Engineer: The target is a DUF952 domain-containing protein from Nitriliruptor, or possibly one domain of it: MLVEQPVTPILHIAVATEWEAAGSSYAPPAFTEDGFVHCSAPHQIATVADARFAGREDLVVLTIDSTRLTAPVVWEDLADEGQQFPHVYGPIDRTAVLEARPYRPGPDGRFPRPL

The starting binder is a nanobody, numbered sequentially along its chain: QVQLVESGGGPVEAGGSLRLSCAASGRTGGIYMMAWFRQAPGKEREFLSVLFLDNDETSIADSVKGRFTMSRDPAKITVYLQMNGLKPEDTAVYYCAATSYSGGGGGPPRRNGRDWGQGTQVTVSS

Backbone model:
């Protein structure tokens, strides 16, 4: 069913094989230490990708409907970077993931904005 | 500045129960969530549970789901971790953390500080 109201998705960069191996829910390895899954708004994700995943070609970007998550989504700036990022305090249910698309640098070596 | 004091740790036999407390004091008006972590000897810190103060929502790590429960005192900034069915592998220092908005009532918060307690030791004997 097409949603008539705007839905602002949040995005997560995952290692493709880790996403593919997950069962009904997904969390990256860092979740055990952090207590949350680090996500990004669409305007944030390319910068995050360039800073943290330079040169990686084994990634997917997950498009997540935050209204389908059972875990709390908190916008916060824990790393004191001057902007807030959405953090999901629990594993990501597969039913909340609208799309998983390969995500790799473009010809100039920088990640494109997926949305 | 927020100060966090954990209490309620100690020795306990396997299968037993403990209830940990974490009391927040100082500039507590900006706290919006409190959480429990633990660190066993030689291991990385492990997230256990979080509670959001505005609506009492909680999330519990799968490793302790069904055995540990987080709650709070409705009258003050104090959270609890009820630990049942304790096992020797639960032996660790247990830490409380609080996350606060750093700004006042002005513009949107751009920084979220996280404060940590000193920890309380839980030792589970077999």
């Amino acid at each position: 069913m097409l949603v008539e109201q705007p839905v602002t998705p949040i995005l997560h960069i995952a290692v493709a094989t880790e996403w593919e191996a997950a069962g009904s829910s997904y969390a990256p390895p860092a979740f055990t230490e952090d207590g949350f899954v680090h996500c990004s708004a669409p305007h944030q994700i390319a910068t995050v990708a360039d800073a943290r995943f330079a040169g990686r070609e084994d990634l997917v970007v997950l498009t997540i409907d935050s209204t389908r998550l059972t875990a709390p989504v908190v916008w916060e700036d824990l790393a004191d970077e001057g902007q807030q990022f959405p953090h999901v305090y629990g594993p990501i249910d597969r039913t909340a993931v609208l799309e998983a698309r390969p995500y790799r640098p473009g010809p100039d070596g920088r990640f494109p904005r997926p949305l | 500045q927020v100060q966090l004091v954990e209490s309620g740790g100690g020795p306990v036999e396997a299968g037993g129960s403990l209830r940990l407390s974490c009391a927040a004091s100082g500039r507590t008006g900006g706290i919006y969530m409190m959480a429990w972590f633990r660190q066993a000897p030689g291991k990385e810190r492990e997230f256990l549970s979080v509670l959001f103060l505005d609506n009492d929502e909680t999330s519990i790590a799968d490793s302790v789901k069904g055995r540990f429960t987080m709650s709070r005192d409705p009258a003050k900034i104090t959270v609890y971790l009820q630990m049942n069915g304790l096992k020797p592998e639960d032996t660790a220092v247990y830490y409380c953390a609080a996350t606060s908005y750093s700004g006042g009532g002005g513009g949107p918060p751009r920084r979220n500080g996280r404060d940590w307690g000193q920890g309380t030791q839980v030792t589970v004997s077999s």

Analyst: All structures and binding changes here are a computational model's predictions, not observations.

Engineer: Suppose the binder has R to P at position 114. Does it become a poorer binder?

Analyst: Yes, a far poorer one is predicted. R114, in CDR3, only grazes the target's D34, L78 and Y89, yet the proline candidate cannot be placed confidently. Proline may constrain the loop, or the arginine's charge may matter near this acidic surface.

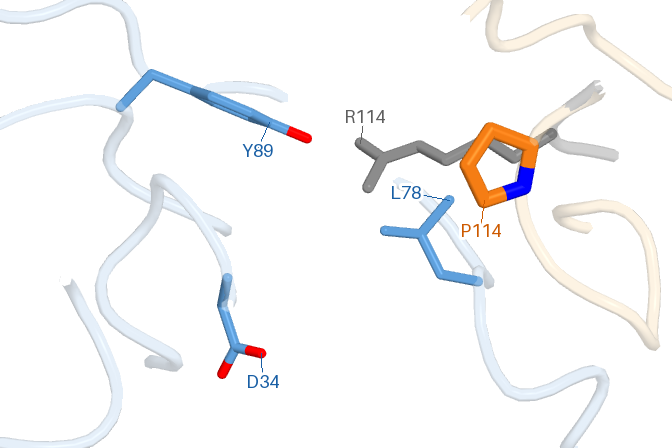
R to P at 114, overlaid on the parent's pose, with the old side chain gray, the new one orange and target residues D34, L78 and Y89 blue. In every panel, a dashed line is a polar contact in that particular model; the description keeps to bonds found in a majority of the models.

Engineer: How does N to V at position 112 affect the bound state?

Analyst: The modelled bound state is greatly destabilised. N112, in CDR3, rests against the target's E76, and with valine no reliable arrangement emerges. The site may need a polar group.

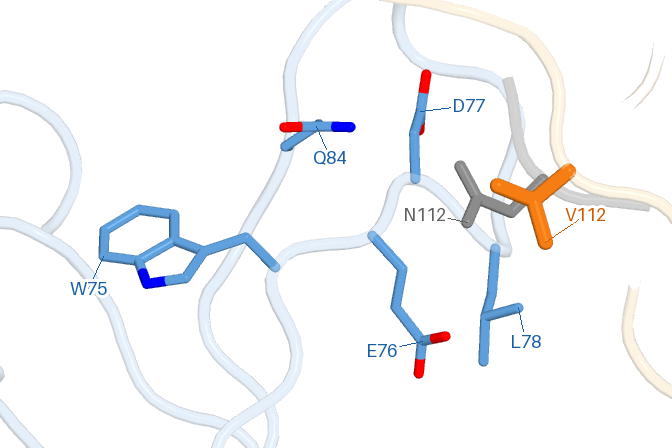
N to V at 112, with target residues E76, D77 and L78.

Engineer: Does R to W at position 110 give stronger binding than the parent sequence, our best so far?

Analyst: No, predicted binding weakens. R110, in CDR3, just brushes the target's D77, and the tryptophan candidate's placement is uncertain. A flexible, positive side chain probably suits this acidic neighbourhood better than a bulky ring.

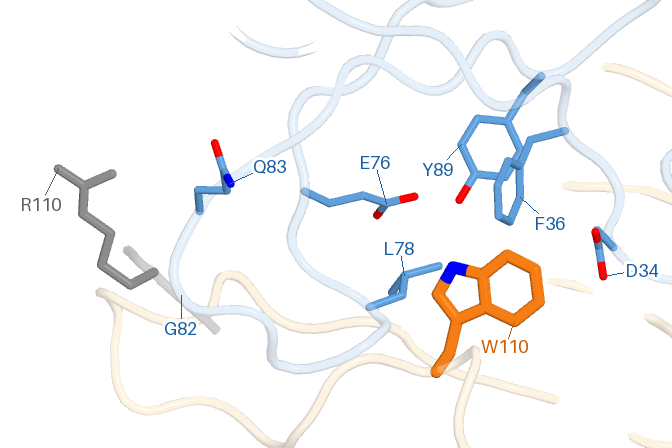
R to W at 110, overlaid on the parent's pose, with target residues including E76, L78 and Q83.

Engineer: Is the binder improved by N to Y at position 112?

Analyst: It appears not; predicted binding worsens sharply. No dependable structure replaces the one with asparagine against the target's E76. Tyrosine has a polar group, but may be too large here.

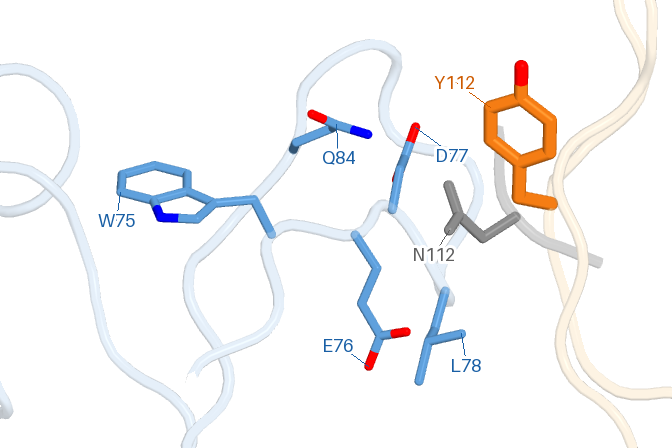
N to Y at 112, overlaid on the parent's pose, with target residues E76, D77 and L78.

Engineer: With S to Q at position 59, is this a poorer binder?

Analyst: Yes, much poorer in the prediction. S59, in CDR2, hydrogen-bonds to the backbone of the target's Y89. Glutamine leaves the binding mode unresolved, perhaps because it is too long to make that bond.

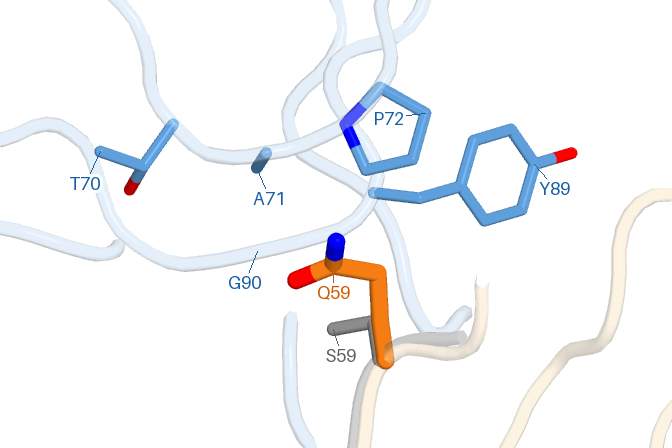
S to Q at 59, overlaid on the parent's pose, with target residues P72, Y89 and G90.

Engineer: What is the impact of P to D at position 109 on the bound state?

Analyst: It is predicted to be destabilised, with the binder's placement in doubt. P109, in CDR3, has no lasting target contact, so contacts don't explain this. Lost loop rigidity or added negative charge could be responsible.

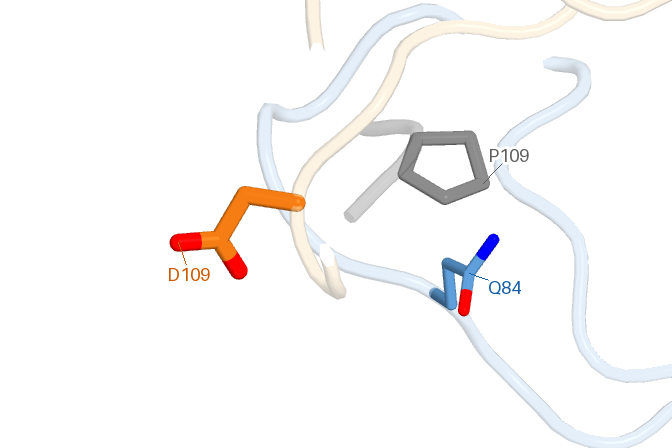
P to D at 109, overlaid on the parent's pose, with target residue Q84.

Engineer: Does G to R at position 105 bring stronger binding?

Analyst: Yes, stronger binding is predicted, and this candidate becomes the parent sequence. Neither residue touches the target consistently from this CDR3 position, so contacts offer no explanation. Arginine might attract the acidic target from a distance, or restrain a glycine-rich loop.

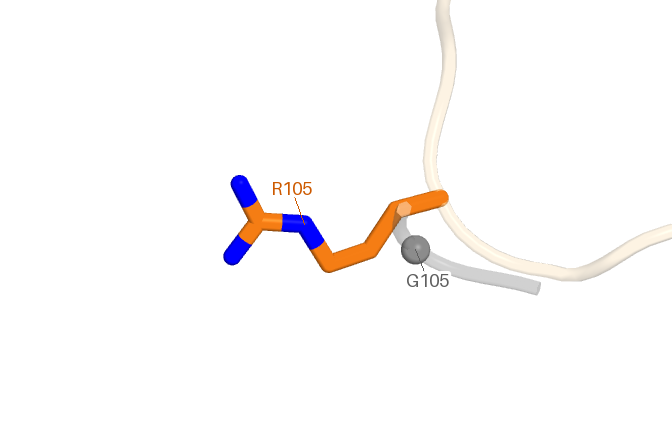
G to R at 105, with no target residue close enough to be drawn.

Engineer: Does F to Y at position 52 improve the binder?

Analyst: It appears not; computed binding is far worse. F52, in CDR2, lies against the target's P72, V74 and Y89, whereas tyrosine yields no trustworthy complex. This hydrophobic patch probably accommodates the extra hydroxyl badly.

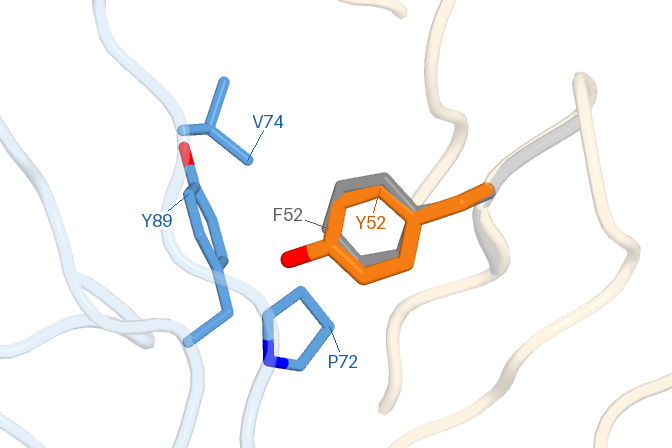
F to Y at 52, overlaid on the parent's pose, with target residues P72, V74 and Y89.

Engineer: Suppose we have Y to E at position 32. Is the binder poorer?

Analyst: Yes, it is expected to be far poorer. Y32, in CDR1, packs against the target's V74 and hydrogen-bonds to E76. The glutamate candidate finds no convincing fit, plausibly because it loses the ring and brings negative charge toward E76.

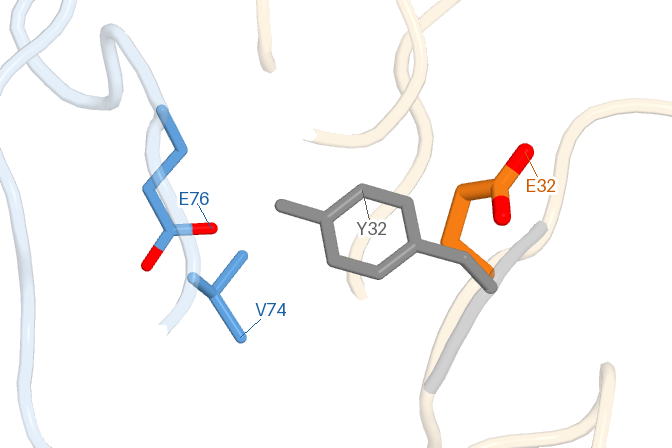
Y to E at 32, with target residues V74 and E76.

Engineer: How would you characterise the effect of T to V at position 99?

Analyst: The computed bound state is destabilised. T99, in CDR3, touches the target's E76 and L78 only lightly, and with valine the binding mode is uncertain. The two residues are similar in shape, which suggests the hydroxyl matters.

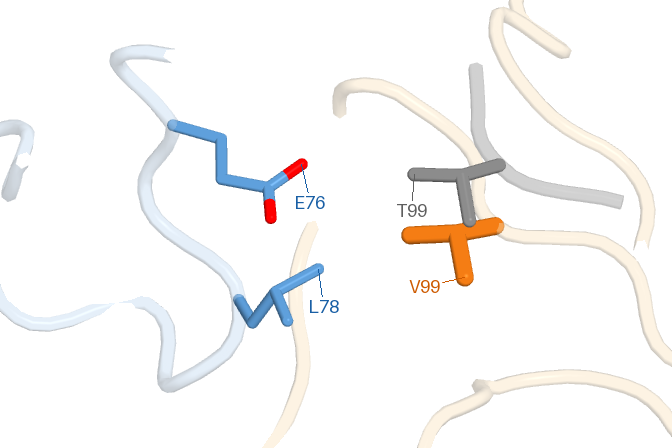
T to V at 99, with target residues E76 and L78.

Engineer: Does E to Q at position 57 give stronger binding than the parent sequence?

Analyst: Yes, the prediction is stronger binding, so this replacement is kept. In CDR2, glutamine retains glutamate's packing against the target's P72 and adds a hydrogen bond to the T70 backbone. The amide can donate a bond where a carboxylate cannot, which probably helps. Elsewhere, the binder's R111 stops packing against the target's D80.

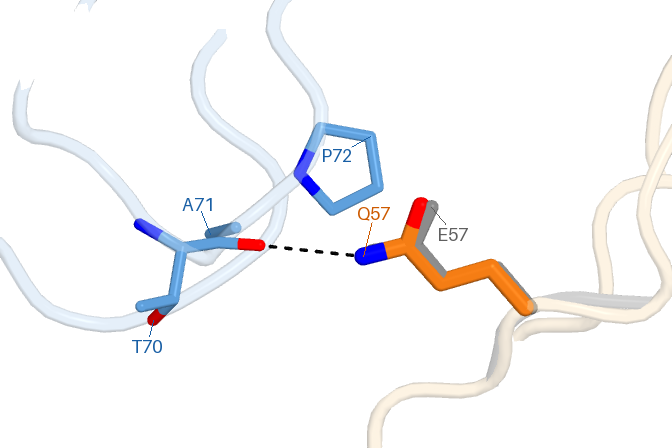
E to Q at 57, with target residues T70, A71 and P72.

Engineer: Is N to R at position 112 an improvement?

Analyst: It appears not; modelled binding worsens. In the current parent sequence, N112 meets the target's E76 and hydrogen-bonds to the D77 backbone. Arginine keeps neither contact, although the binder's R111 gains packing with the target's L78. Fit seems to outweigh complementary charge here.

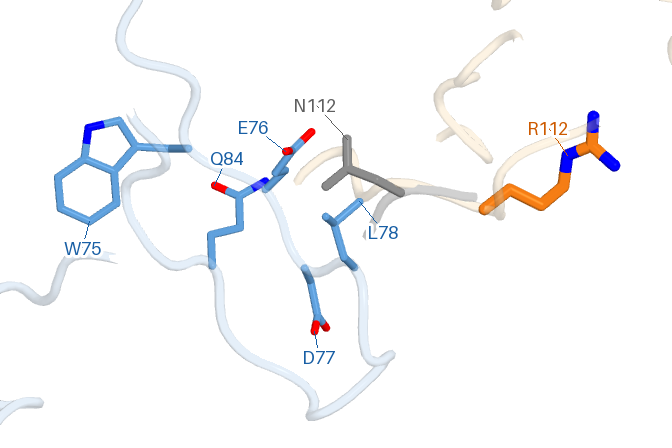
N to R at 112, with target residues E76, D77 and L78.

Engineer: Would N to T at position 112 make a poorer binder?

Analyst: No, a better one is predicted, and it becomes the parent sequence. Threonine keeps both of asparagine's contacts and adds packing against the target's D77 and L78. The binder's R110 also gains a backbone hydrogen bond with the target's Q84. Given the valine, tyrosine and arginine results, this site seems to want something both small and polar.

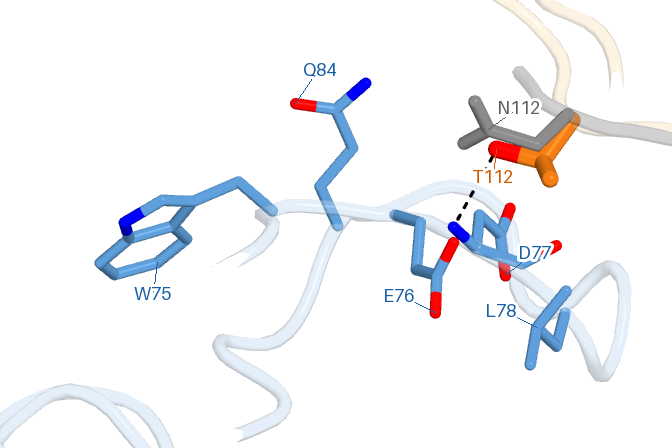
N to T at 112, with target residues E76, D77 and L78.

Engineer: What does T to E at position 99 do to the bound state?

Analyst: It is strongly destabilised in the model. Where threonine skims the target's E76 and L78, glutamate hydrogen-bonds to Y89 but sits near E76's like charge. The binder shifts: its F47 and R114 gain contacts, but its Y32 leaves the target's V74, F47 leaves D34, and R110 loses its bond to Q84. Repulsion is a likely cause, and with valine also faring worse, a small neutral hydroxyl seems preferred.

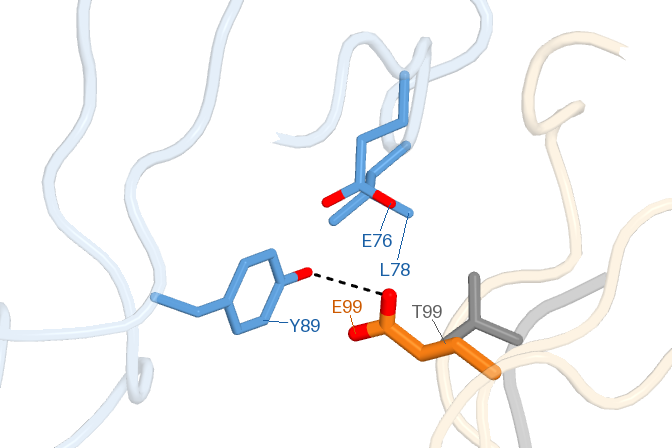
T to E at 99, with target residues E76, L78 and Y89.

Engineer: Does M to L at position 33 strengthen binding?

Analyst: Yes, computed binding is stronger, and the replacement carries forward. Both side chains pack against the target's Y89 from CDR1, so the contacts don't reveal why. The less flexible leucine may settle against the ring more readily.

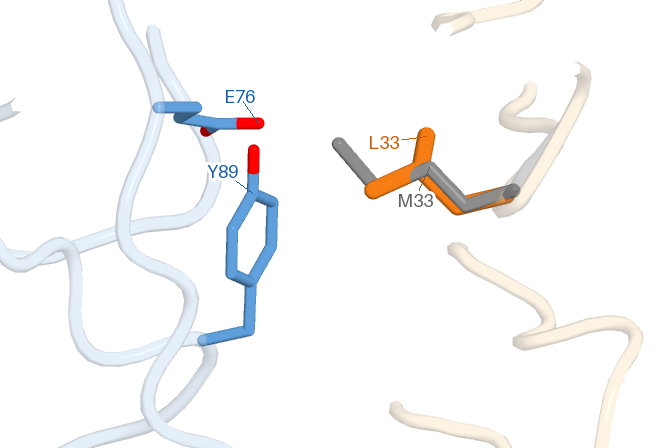
M to L at 33, with target residues E76 and Y89.

Engineer: Is the binder improved by Y to K at position 32?

Analyst: It appears not; expected binding worsens. Lysine loses tyrosine's contacts with the target's V74 and E76 and forms no lasting ones. The binder's T99 and R114 gain hydrogen bonds, but Q57 loses its bond and T112 some packing. Since either charge does worse here, tyrosine's ring and hydroxyl are probably what count.

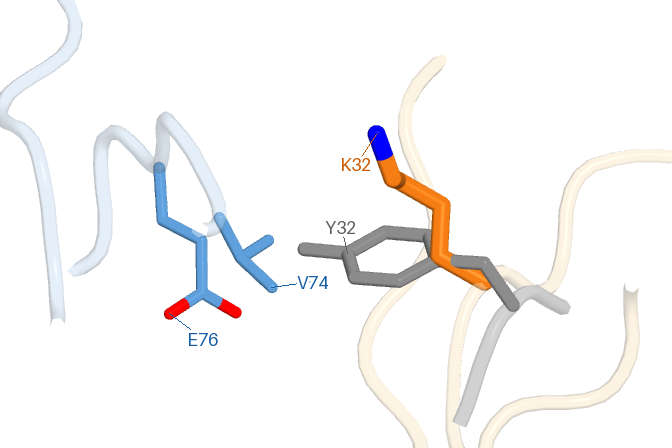
Y to K at 32, with target residues V74 and E76.

Engineer: Suppose R to V at position 114 is present. Is this a poorer binder?

Analyst: Yes, the model makes it far poorer. Arginine has only marginal contact with the target's L78 and Y89, but valine, like proline, leaves the complex poorly defined. That points to arginine's charge or length rather than proline's rigidity alone.

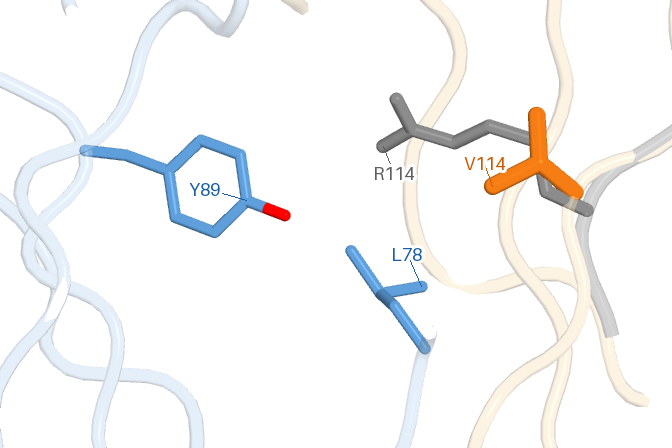
R to V at 114, overlaid on the parent's pose, with target residues L78 and Y89.

Engineer: How does H in place of R at position 110 affect the bound state?

Analyst: The prediction is that it is destabilised. Arginine is only lightly in contact with the target's D77 and Q84, while histidine packs against Q84 with a backbone hydrogen bond. The binder's R114 gains a bond to the target's Y89, but its Y101 loses one to the W75 backbone and T112 leaves L78. As with tryptophan, giving up a flexible, positive side chain may be the cost.

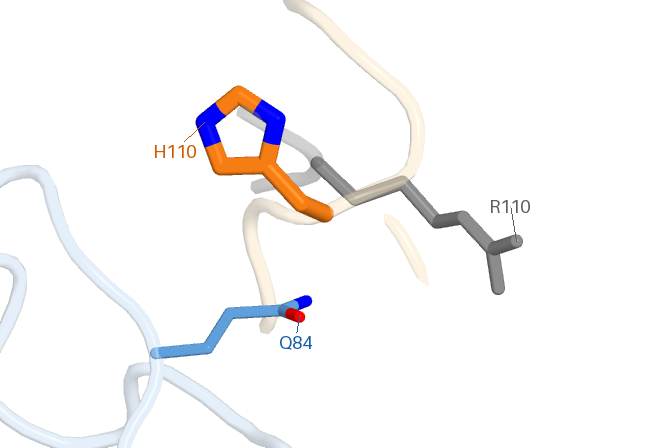
R to H at 110, with target residue Q84.

Engineer: Which design is best overall?

Analyst: It combines G to R at position 105, E to Q at 57, N to T at 112 and M to L at 33. It is predicted to bind far better than the start, with a confidently modelled interface: QVQLVESGGGPVEAGGSLRLSCAASGRTGGIYLMAWFRQAPGKEREFLSVLFLDNDQTSIADSVKGRFTMSRDPAKITVYLQMNGLKPEDTAVYYCAATSYSGGRGGPPRRTGRDWGQGTQVTVSS

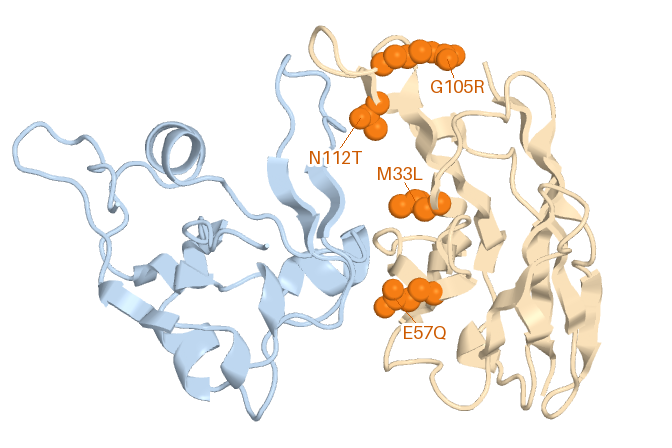
The final complex, with the target pale blue, the binder pale orange and the changed side chains as orange spheres.

Engineer: What does this target want from a binder?

Analyst: The predictions favor hydrophobic side chains on the target's P72, V74 and Y89, supplied by the binder's L33, V50 and F52, with Y32 covering V74 and bonding to E76. They favor hydrogen bonds to the target's backbone: Q57 to T70, Y101 to W75, the small polar T112 to D77, and framework F47's own backbone to T32. The binder's R111 adds a salt bridge to the target's D80.

They also favor arginine at binder positions 105, 110 and 114, serine at 59, threonine at 99 and proline at 109, even where direct contact is sparse. The changes to avoid are negative charge near the target's E76, either charge at binder position 32, a hydroxyl on the ring at 52, and bulky or purely nonpolar side chains at 112.